Interviewer: The target is an archaeal PadR family transcriptional regulator, with this sequence: MFNEGKEKPLRRLKRKTTVENLWIYILKLLSEKPMYAYQLNRDIRDRFGFEIGSVSAYIVLYKLKNSGYVDIEWRNEGRPRKYYRITGSGRRLLKEGRAYMKKLIKMLE

The starting nanobody, numbered sequentially along its chain, is: QVQLVESGGGLVQAGGSLRLSCAASGITSVVIAMAWYRQDPGKQRALVARIFINGDTEYDDSVKGRFTISRDNAKNTVHLQMNSLKPEDTAVYYCNAVDLDTGADYWGQGTQVTVSS

Computed backbone of the complex, before any changes:
């Protein structure tokens, strides 16, 4: 197995394309349904296979909300609950991010 | 220079209450989260409660319903209202703040909470 911890550059690439660009994974999850913030850590791990801290998820959500890519939807499910949901601008950013990643892969082919 | 100053610790009888307070100064960006951790002798620090700038909270299961965390975003202060205290709540409690821009953690010096039976 060439990936058994032999390359510092590959480990760095993985970190730079996952935890350090967490926004695209959060937008992907939110594009499928509105979600509670506190469960994002589990969903990221289960869906995309990497770990994040709860504070990291909130940092990214806060920045995304301030930039207009997500907003808050209140739902009454026995008590008021705050959900984060993707906006139209957020969906456009997700599409642009995916297109950019595809472009990079093509350029390396 | 970042400073976190805790207050409100002390000795209290079981069933009593304490209110911990912490003020963070010198942080130039948004404080995305503030928290209280506890440390038992010979153990690592463990999260007790956290509150995010948007008001969301996290609690350790052992303190749910008894402790309430709150913050004043403008003053960068955090409080922990500790009700129905038990001897097992005895520990040094540390204030924590996280800088939004860098993700850096800042810690206070700790305040002793002692609950006698």
């Amino acid at each position: 197995m060439f990936n058994e911890g032999k390359e510092k550059p590959l480990r760095r690439l993985k970190r730079k394309t996952t935890v350090e660009n967490l926004w695209i994974y959060i937008l992907k999850l939110l594009s499928e349904k509105p979600m509670y913030a506190y469960q994002l850590n589990r969903d990221i791990r289960d869906r995309f296979g990497f770990e994040i801290g709860s504070v990291s998820a909130y940092i990214v959500l806060y920045k995304l909300k301030n930039s207009g890519y997500v907003d808050i939807e209140w739902r009454n499910e026995g008590r008021p609950r705050k959900y984060y949901r993707i906006t139209g601008s957020g969906r456009r950013l997700l599409k642009e991010g995916r297109a950019y990643m595809k472009k990079l892969i093509k350029m390396l082919e | 220079q970042v400073q976190l100053v805790e207050s409100g610790g002390g000795l209290v009888q079981a069933g009593g209450s304490l209110r911990l307070s912490c003020a963070a100064s010198g942080i130039t960006s948004v404080v995305i989260a503030m928290a209280w951790y506890r440390q038992d002798p010979g153990k690592q620090r463990a999260l007790v409660a956290r509150i995010f700038i948007n008001g969301d909270t996290e609690y350790d299961d052992s303190v749910k319903g008894r402790f309430t965390i709150s913050r004043d975003n403008a003053k960068n202060t955090v409080h922990l209202q500790m009700n129905s205290l038990k001897p097992e709540d005895t520990a040094v409690y540390y204030c924590n703040a996280v800088d939004l821009d860098t993700g850096a953690d800042y810690w206070g010096q700790g305040t002793q909470v002692t609950v006698s039976s």

All structures here are modeled, so every effect on binding is a prediction rather than a measurement.

What does I32N/F52I do to the nanobody?

Designer: It is predicted to destabilize the complex. In the starting design, I32 in CDR1 rests against the target's Y58, I59 and Y62, while F52 in CDR2 covers the target's S54, V55 and Y58. The variant has no reliable pose, so its contacts are unknown. A polar amide and the loss of a ring may both suit this largely hydrophobic helical surface poorly.

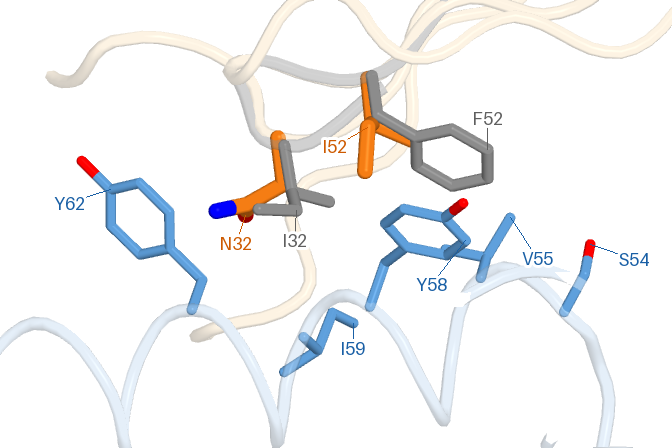
F52I and I32N are overlaid on the earlier pose, with old side chains in gray, new ones in orange, and target residues S54, V55, Y58, I59 and Y62 in blue. Each close-up shows one of several predicted models, with close polar atoms joined by dashes; the discussion ignores those that don't recur across predictions.

Interviewer: How about I32P/F52L/L100F?

Designer: That comes out behind the starting design in the prediction. L100, in CDR3, originally lies against the target's I59, Y62 and K63, so three hydrophobic contact residues change at once, and the model cannot place the result with confidence. Proline could distort CDR1, but no single mutation can be blamed.

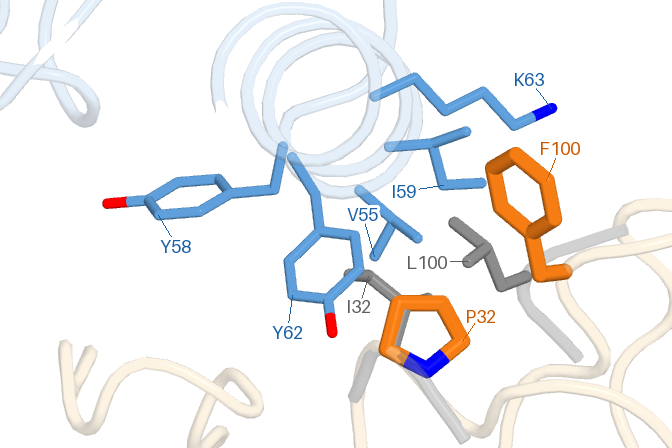
L100F and I32P are superimposed on the earlier pose near target residues V55, Y58, I59, Y62 and K63.

Interviewer: And F52R by itself?

Designer: F52R is predicted to destabilize the complex. The binder's ring against the target's S54, V55 and Y58 gives way to a flexible, charged side chain, and no dependable pose remains. I infer that this patch favors a nonpolar partner, since none of those residues can balance arginine's charge.

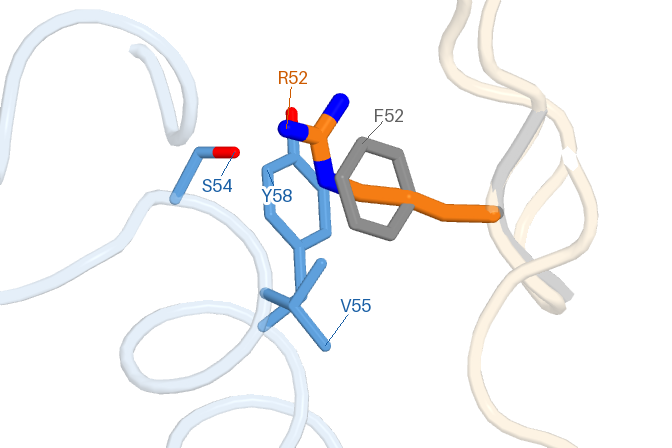
F52R is laid onto the earlier pose beside target residues S54, V55 and Y58.

Interviewer: What happens in CDR3 with D99L/L100N/G103W?

Designer: The prediction puts it behind the start. The binder's D99 and G103 only graze the target's I59, whereas L100 makes substantial contact there and with Y62 and K63. Asparagine gives up leucine's nonpolar surface, and tryptophan adds bulk where there is no side chain. Either could matter, but the pose is too uncertain to say.

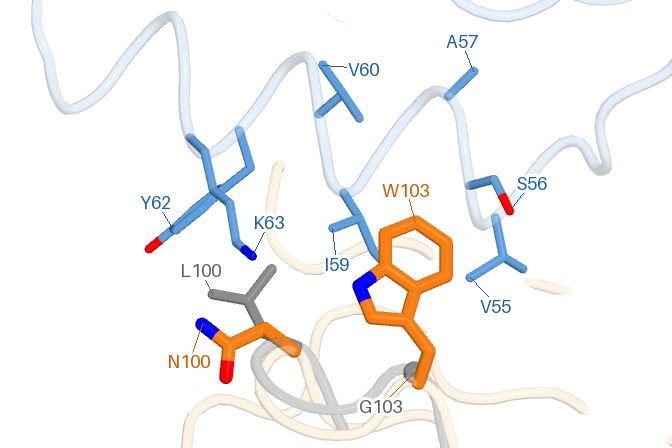
G103W and L100N appear on the earlier pose with target residues including S56, I59, Y62 and K63.

Interviewer: Where does I32F/R50T/F52L land?

Designer: It also comes out behind in the prediction, without a trustworthy pose. R50, in CDR2, normally leans on the target's V55, as does the binder's F52. Shortening both may leave that valine poorly covered, while a ring at binder position 32 could crowd the neighboring surface.

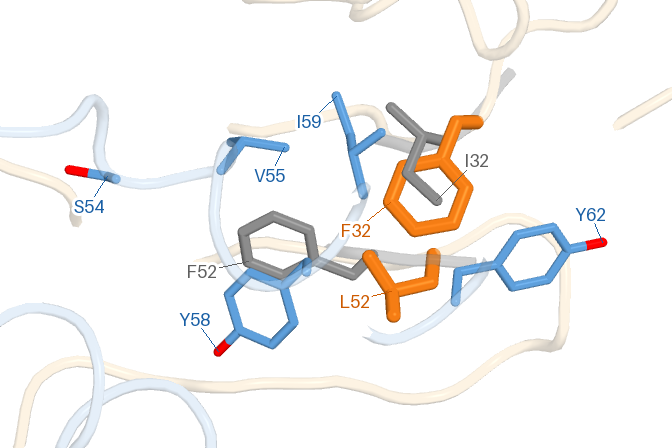
I32F and F52L are shown with target residues S54, V55, Y58, I59 and Y62.

Interviewer: What about D56K/L100V?

Designer: The pair is predicted to destabilize the complex. The binder's D56, in CDR2, sits against the target's Y58 and hydrogen-bonds to it. Lysine reverses that charge, and valine has less reach than L100 toward the target's I59, Y62 and K63. Both are plausible costs, though no convincing pose emerges to check them against.

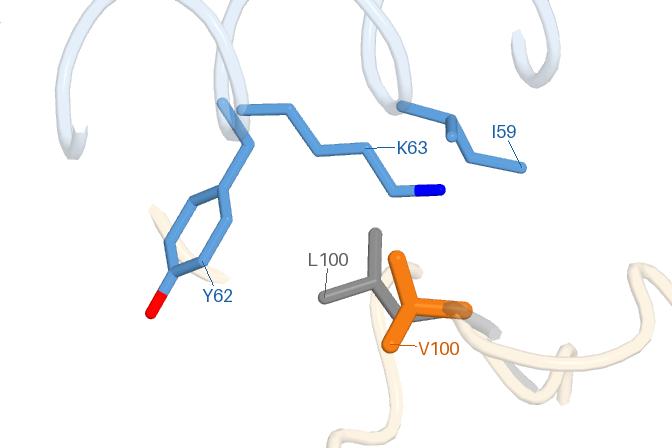
L100V is placed on the earlier pose next to target residues I59, Y62 and K63.

Interviewer: How does E58R/L100Y fare?

Designer: It falls behind the start in the prediction. The binder's E58, in CDR2, hydrogen-bonds to the target's S54, and arginine cannot accept a hydrogen bond as a carboxylate does. Tyrosine also puts a larger, rigid group in the place of L100. The binding pose is unresolved, and the starting design remains the current lead.

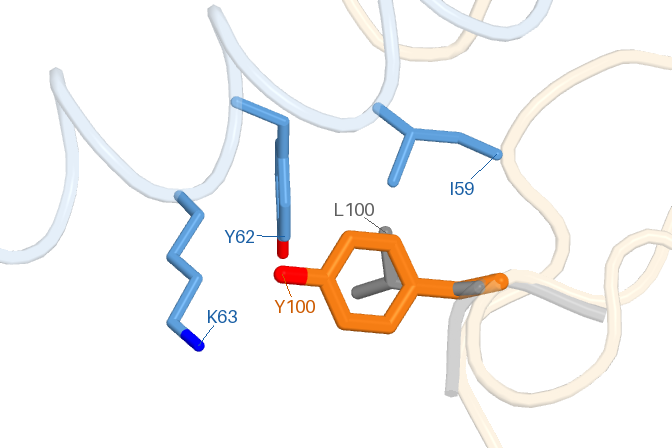
L100Y is shown beside target residues I59, Y62 and K63.

Interviewer: What does D99N do alone?

Designer: It is predicted to stabilize the complex by a large margin, and it becomes the current lead. The contacts don't explain this, because aspartate and asparagine alike just brush the target's I59. Removing the charge while keeping the shape might help CDR3 settle, but that is conjecture.

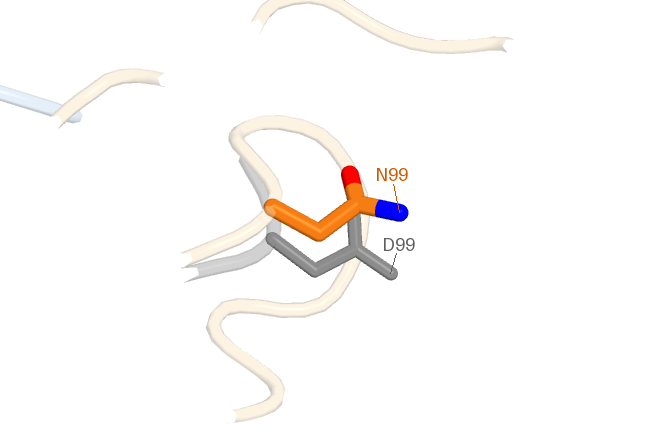
D99N is shown with no target residue close enough to be drawn.

Interviewer: With N99 in place, what is the effect of I32F?

Designer: It comes out far behind the current lead in the prediction. Phenylalanine touches the same target residues as isoleucine, Y58, I59 and Y62, but the surroundings change. The binder's F52 loses the target's S54 and V55, and the binder's D56 loses its hydrogen bond to Y58.

There are gains too: D56 forms a salt bridge with the target's K82, and the binder's E58 hydrogen-bonds to the target's Y58. My reading is that the larger ring shifts how the binder sits, and the new polar contacts do not make up for it.

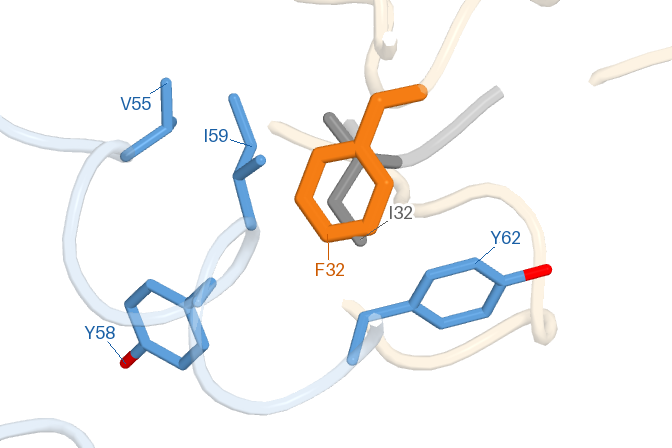
I32F is shown against target residues V55, Y58, I59 and Y62.

Interviewer: And I53V/G103R?

Designer: This variant comes out ahead in the prediction and takes over as the current lead. At position 53 in CDR2, valine keeps isoleucine's contact with the target's Y62. In CDR3, glycine hardly reaches the target's I59, but arginine lies along it and hydrogen-bonds to the target's S56. A long side chain with a polar tip suits that arrangement, although the two mutations are not tested separately.

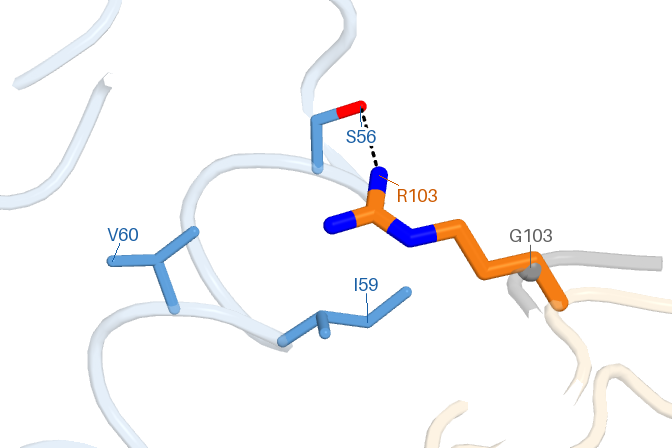
G103R is shown with target residues S56, I59 and V60.

Interviewer: What comes of R50F/F52Y/T57I in CDR2?

Designer: It is predicted to destabilize the complex severely. In the current lead, R50 and F52 both meet the target's V55, while the binder's T57 only skims the target's R79. The variant cannot be positioned reliably. A new ring beside a ring with an added hydroxyl may overcrowd the area around V55, but the individual effects are unknown.

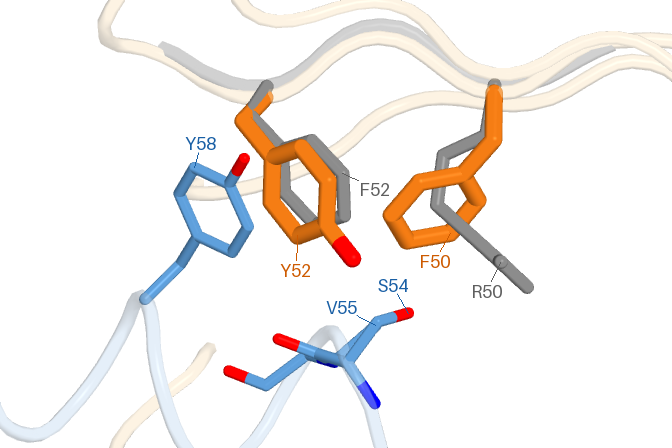
F52Y and R50F are overlaid on the earlier pose near target residues S54, V55 and Y58.

Interviewer: How do the conservative swaps I32L/L100M/D105E turn out?

Designer: They come out far behind in the prediction, with no credible pose. The binder's D105, in CDR3, has no stable contact with the target, but I32 and L100 both bear on the target's I59 and Y62. Leucine and methionine are still hydrophobic, which suggests that exact shape may matter here as well.

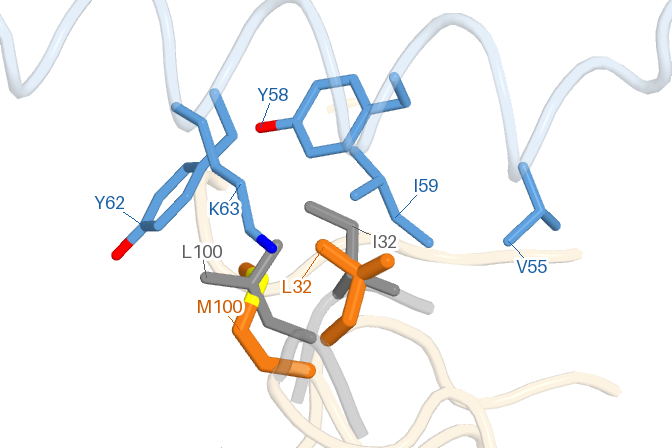
I32L and L100M are shown with target residues V55, Y58, I59, Y62 and K63.

Interviewer: What about N54F/A104N/D105N?

Designer: That is predicted to stabilize the complex, and it becomes the current lead. Binder positions 104 and 105 make no lasting target contact before or after. In CDR2, N54 touches the target's Y58 and K82 and hydrogen-bonds to Y84. F54 instead lies against the target's Y58, Y62, K65, I72 and Y84, with backbone hydrogen bonds to Y58 and K82. Its ring spans helix and strand residues, among nonpolar surfaces that suit it.

The binder's D56 also gains contact with the target's A37 and a salt bridge to K82, and the binder's R50 hydrogen-bonds to the target's S54. Meanwhile, the binder's L100 leaves the target's K63, and R103 loses its bond to the target's S56. F54 looks like the main contributor, but this variant alone cannot establish that.

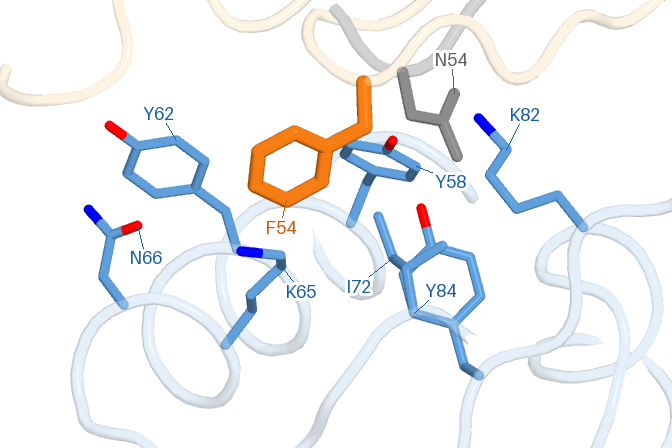
N54F is shown among target residues Y58, Y62, K65, N66, I72, K82 and Y84.

Interviewer: What follows from V30T/F54N?

Designer: The prediction places it far behind the current lead. V30, in CDR1, rests on the target's Y62, which the more polar threonine scarcely touches. Asparagine at binder position 54 retains only the target's Y58. The binder's F52 also loses the target's S54, and D56 loses the target's A37 and its bond to Y84. L100 regains the target's K63, but both mutations reduce coverage of Y62, which may contribute to the decline.

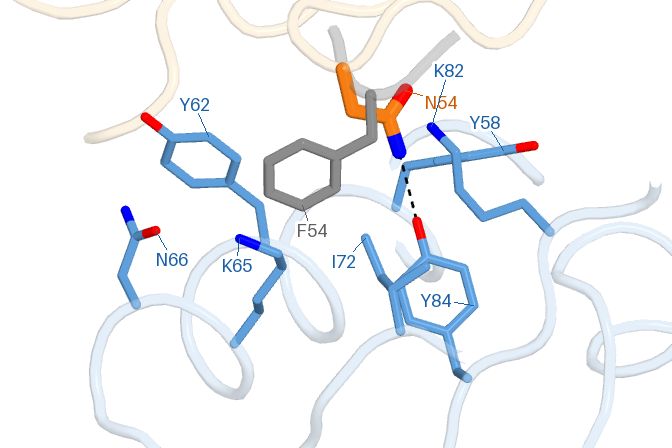
F54N is shown with target residues Y58, Y62, K65, N66, I72, K82 and Y84.

Interviewer: And F52L/F54W?

Designer: It is predicted to destabilize the complex sharply. Leucine at binder position 52 keeps the target's Y58 but loses S54 and V55. Tryptophan reaches the target's L61 and retains Y62, K65, Y84 and the backbone bond to K82, yet gives up Y58 and I72. The binder's D56 loses the target's A37 and Y58 as well.

The binder's R50 and E58 pick up the target's Y58, and V98 in CDR3 meets V55, apparently without compensating. The interface seems to rearrange, and either mutation could be responsible.

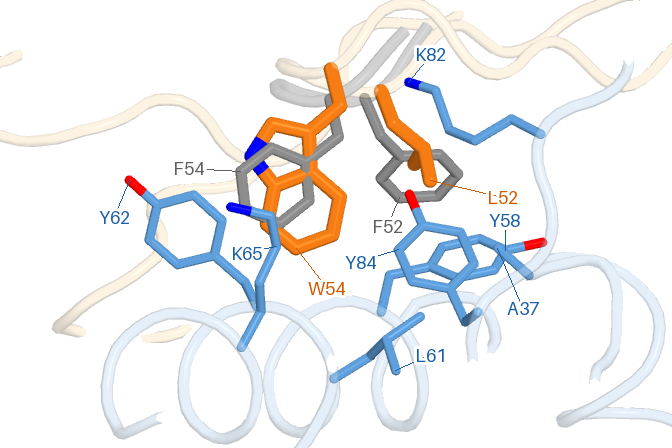
F54W and F52L are shown with target residues including Y58, L61, Y62, K65, K82 and Y84.

Interviewer: How does D56L/R103N compare?

Designer: It comes out far behind in the prediction, and no well-defined pose survives. In the current lead, the binder's D56 contacts the target's A37, hydrogen-bonds to Y58 and Y84, and pairs with K82. Leucine's side chain can make none of those polar interactions. Asparagine also has less length than R103 to lay against the target's I59, so the cost may be shared.

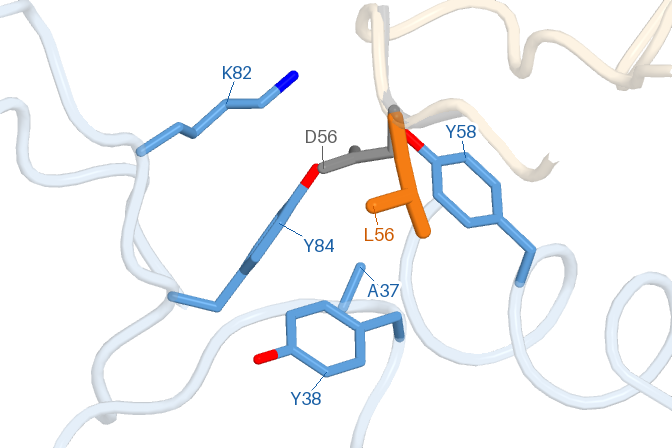
D56L is laid onto the earlier pose beside target residues A37, Y38, Y58, K82 and Y84.

Interviewer: What does F54N do on its own?

Designer: It is predicted to destabilize the complex greatly. The ring's broad contact shrinks to the target's Y58 alone, and the backbone hydrogen bonds disappear. The binder's D56 loses the target's A37 and Y84. The binder's V98 gains the target's V55 and L100 gains K63, but R103 now sits close to that same lysine, a potentially repulsive pairing.

Because N104 and N105 stay in place, this isolates the value of F54. I infer that its ring both covers the target surface and helps position the binder's D56.

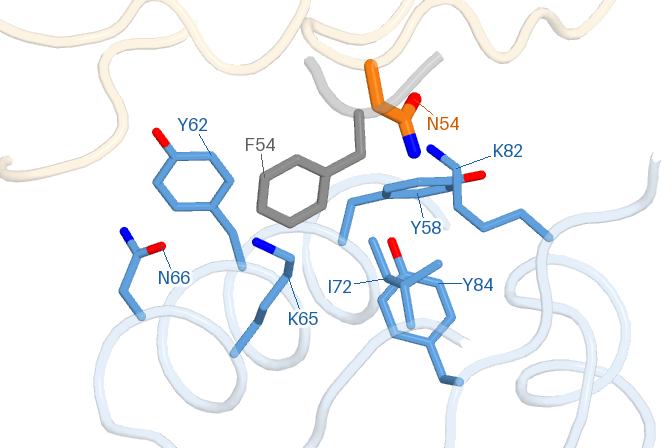
F54N is shown alongside target residues Y58, Y62, K65, N66, I72, K82 and Y84.

Interviewer: Which design is best overall?

Designer: The one carrying I53V/N54F/D99N/G103R/A104N/D105N. It comes out far ahead of the start in the prediction, with a confidently modeled interface. Its sequence is: QVQLVESGGGLVQAGGSLRLSCAASGITSVVIAMAWYRQDPGKQRALVARIFVFGDTEYDDSVKGRFTISRDNAKNTVHLQMNSLKPEDTAVYYCNAVNLDTRNNYWGQGTQVTVSS

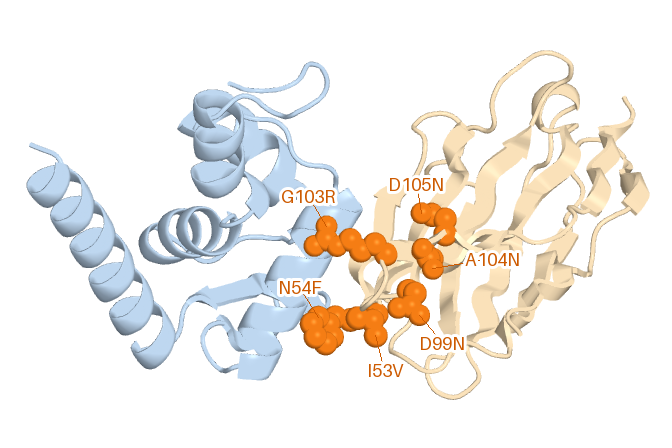
The whole final complex is shown with the target in pale blue, the binder in pale orange, and side chains that differ from the start as orange spheres.

Interviewer: So what does this target want from a binder?

Designer: The predictions favor closely fitted nonpolar side chains over the target's V55, Y58, I59 and Y62, supplied by the binder's V30, I32, F52, V53 and L100. They also favor phenylalanine at binder position 54, reaching toward the target's I72 and Y84, and neutral asparagine over aspartate at 99, for reasons the contacts leave open.

Around that core, the binder's D56 offers a carboxylate to the target's Y58, K82 and Y84, its R50 and E58 hydrogen-bond to the target's S54, and its R103 covers I59. These polar residues change only in combination, so their individual importance is less certain.

The clearest things to avoid in the binder are phenylalanine at 32, arginine at 52 and a return to asparagine at 54. Every variant that replaces I32, F52, D56 or L100 falls behind in the prediction, so even similar side chains deserve caution there.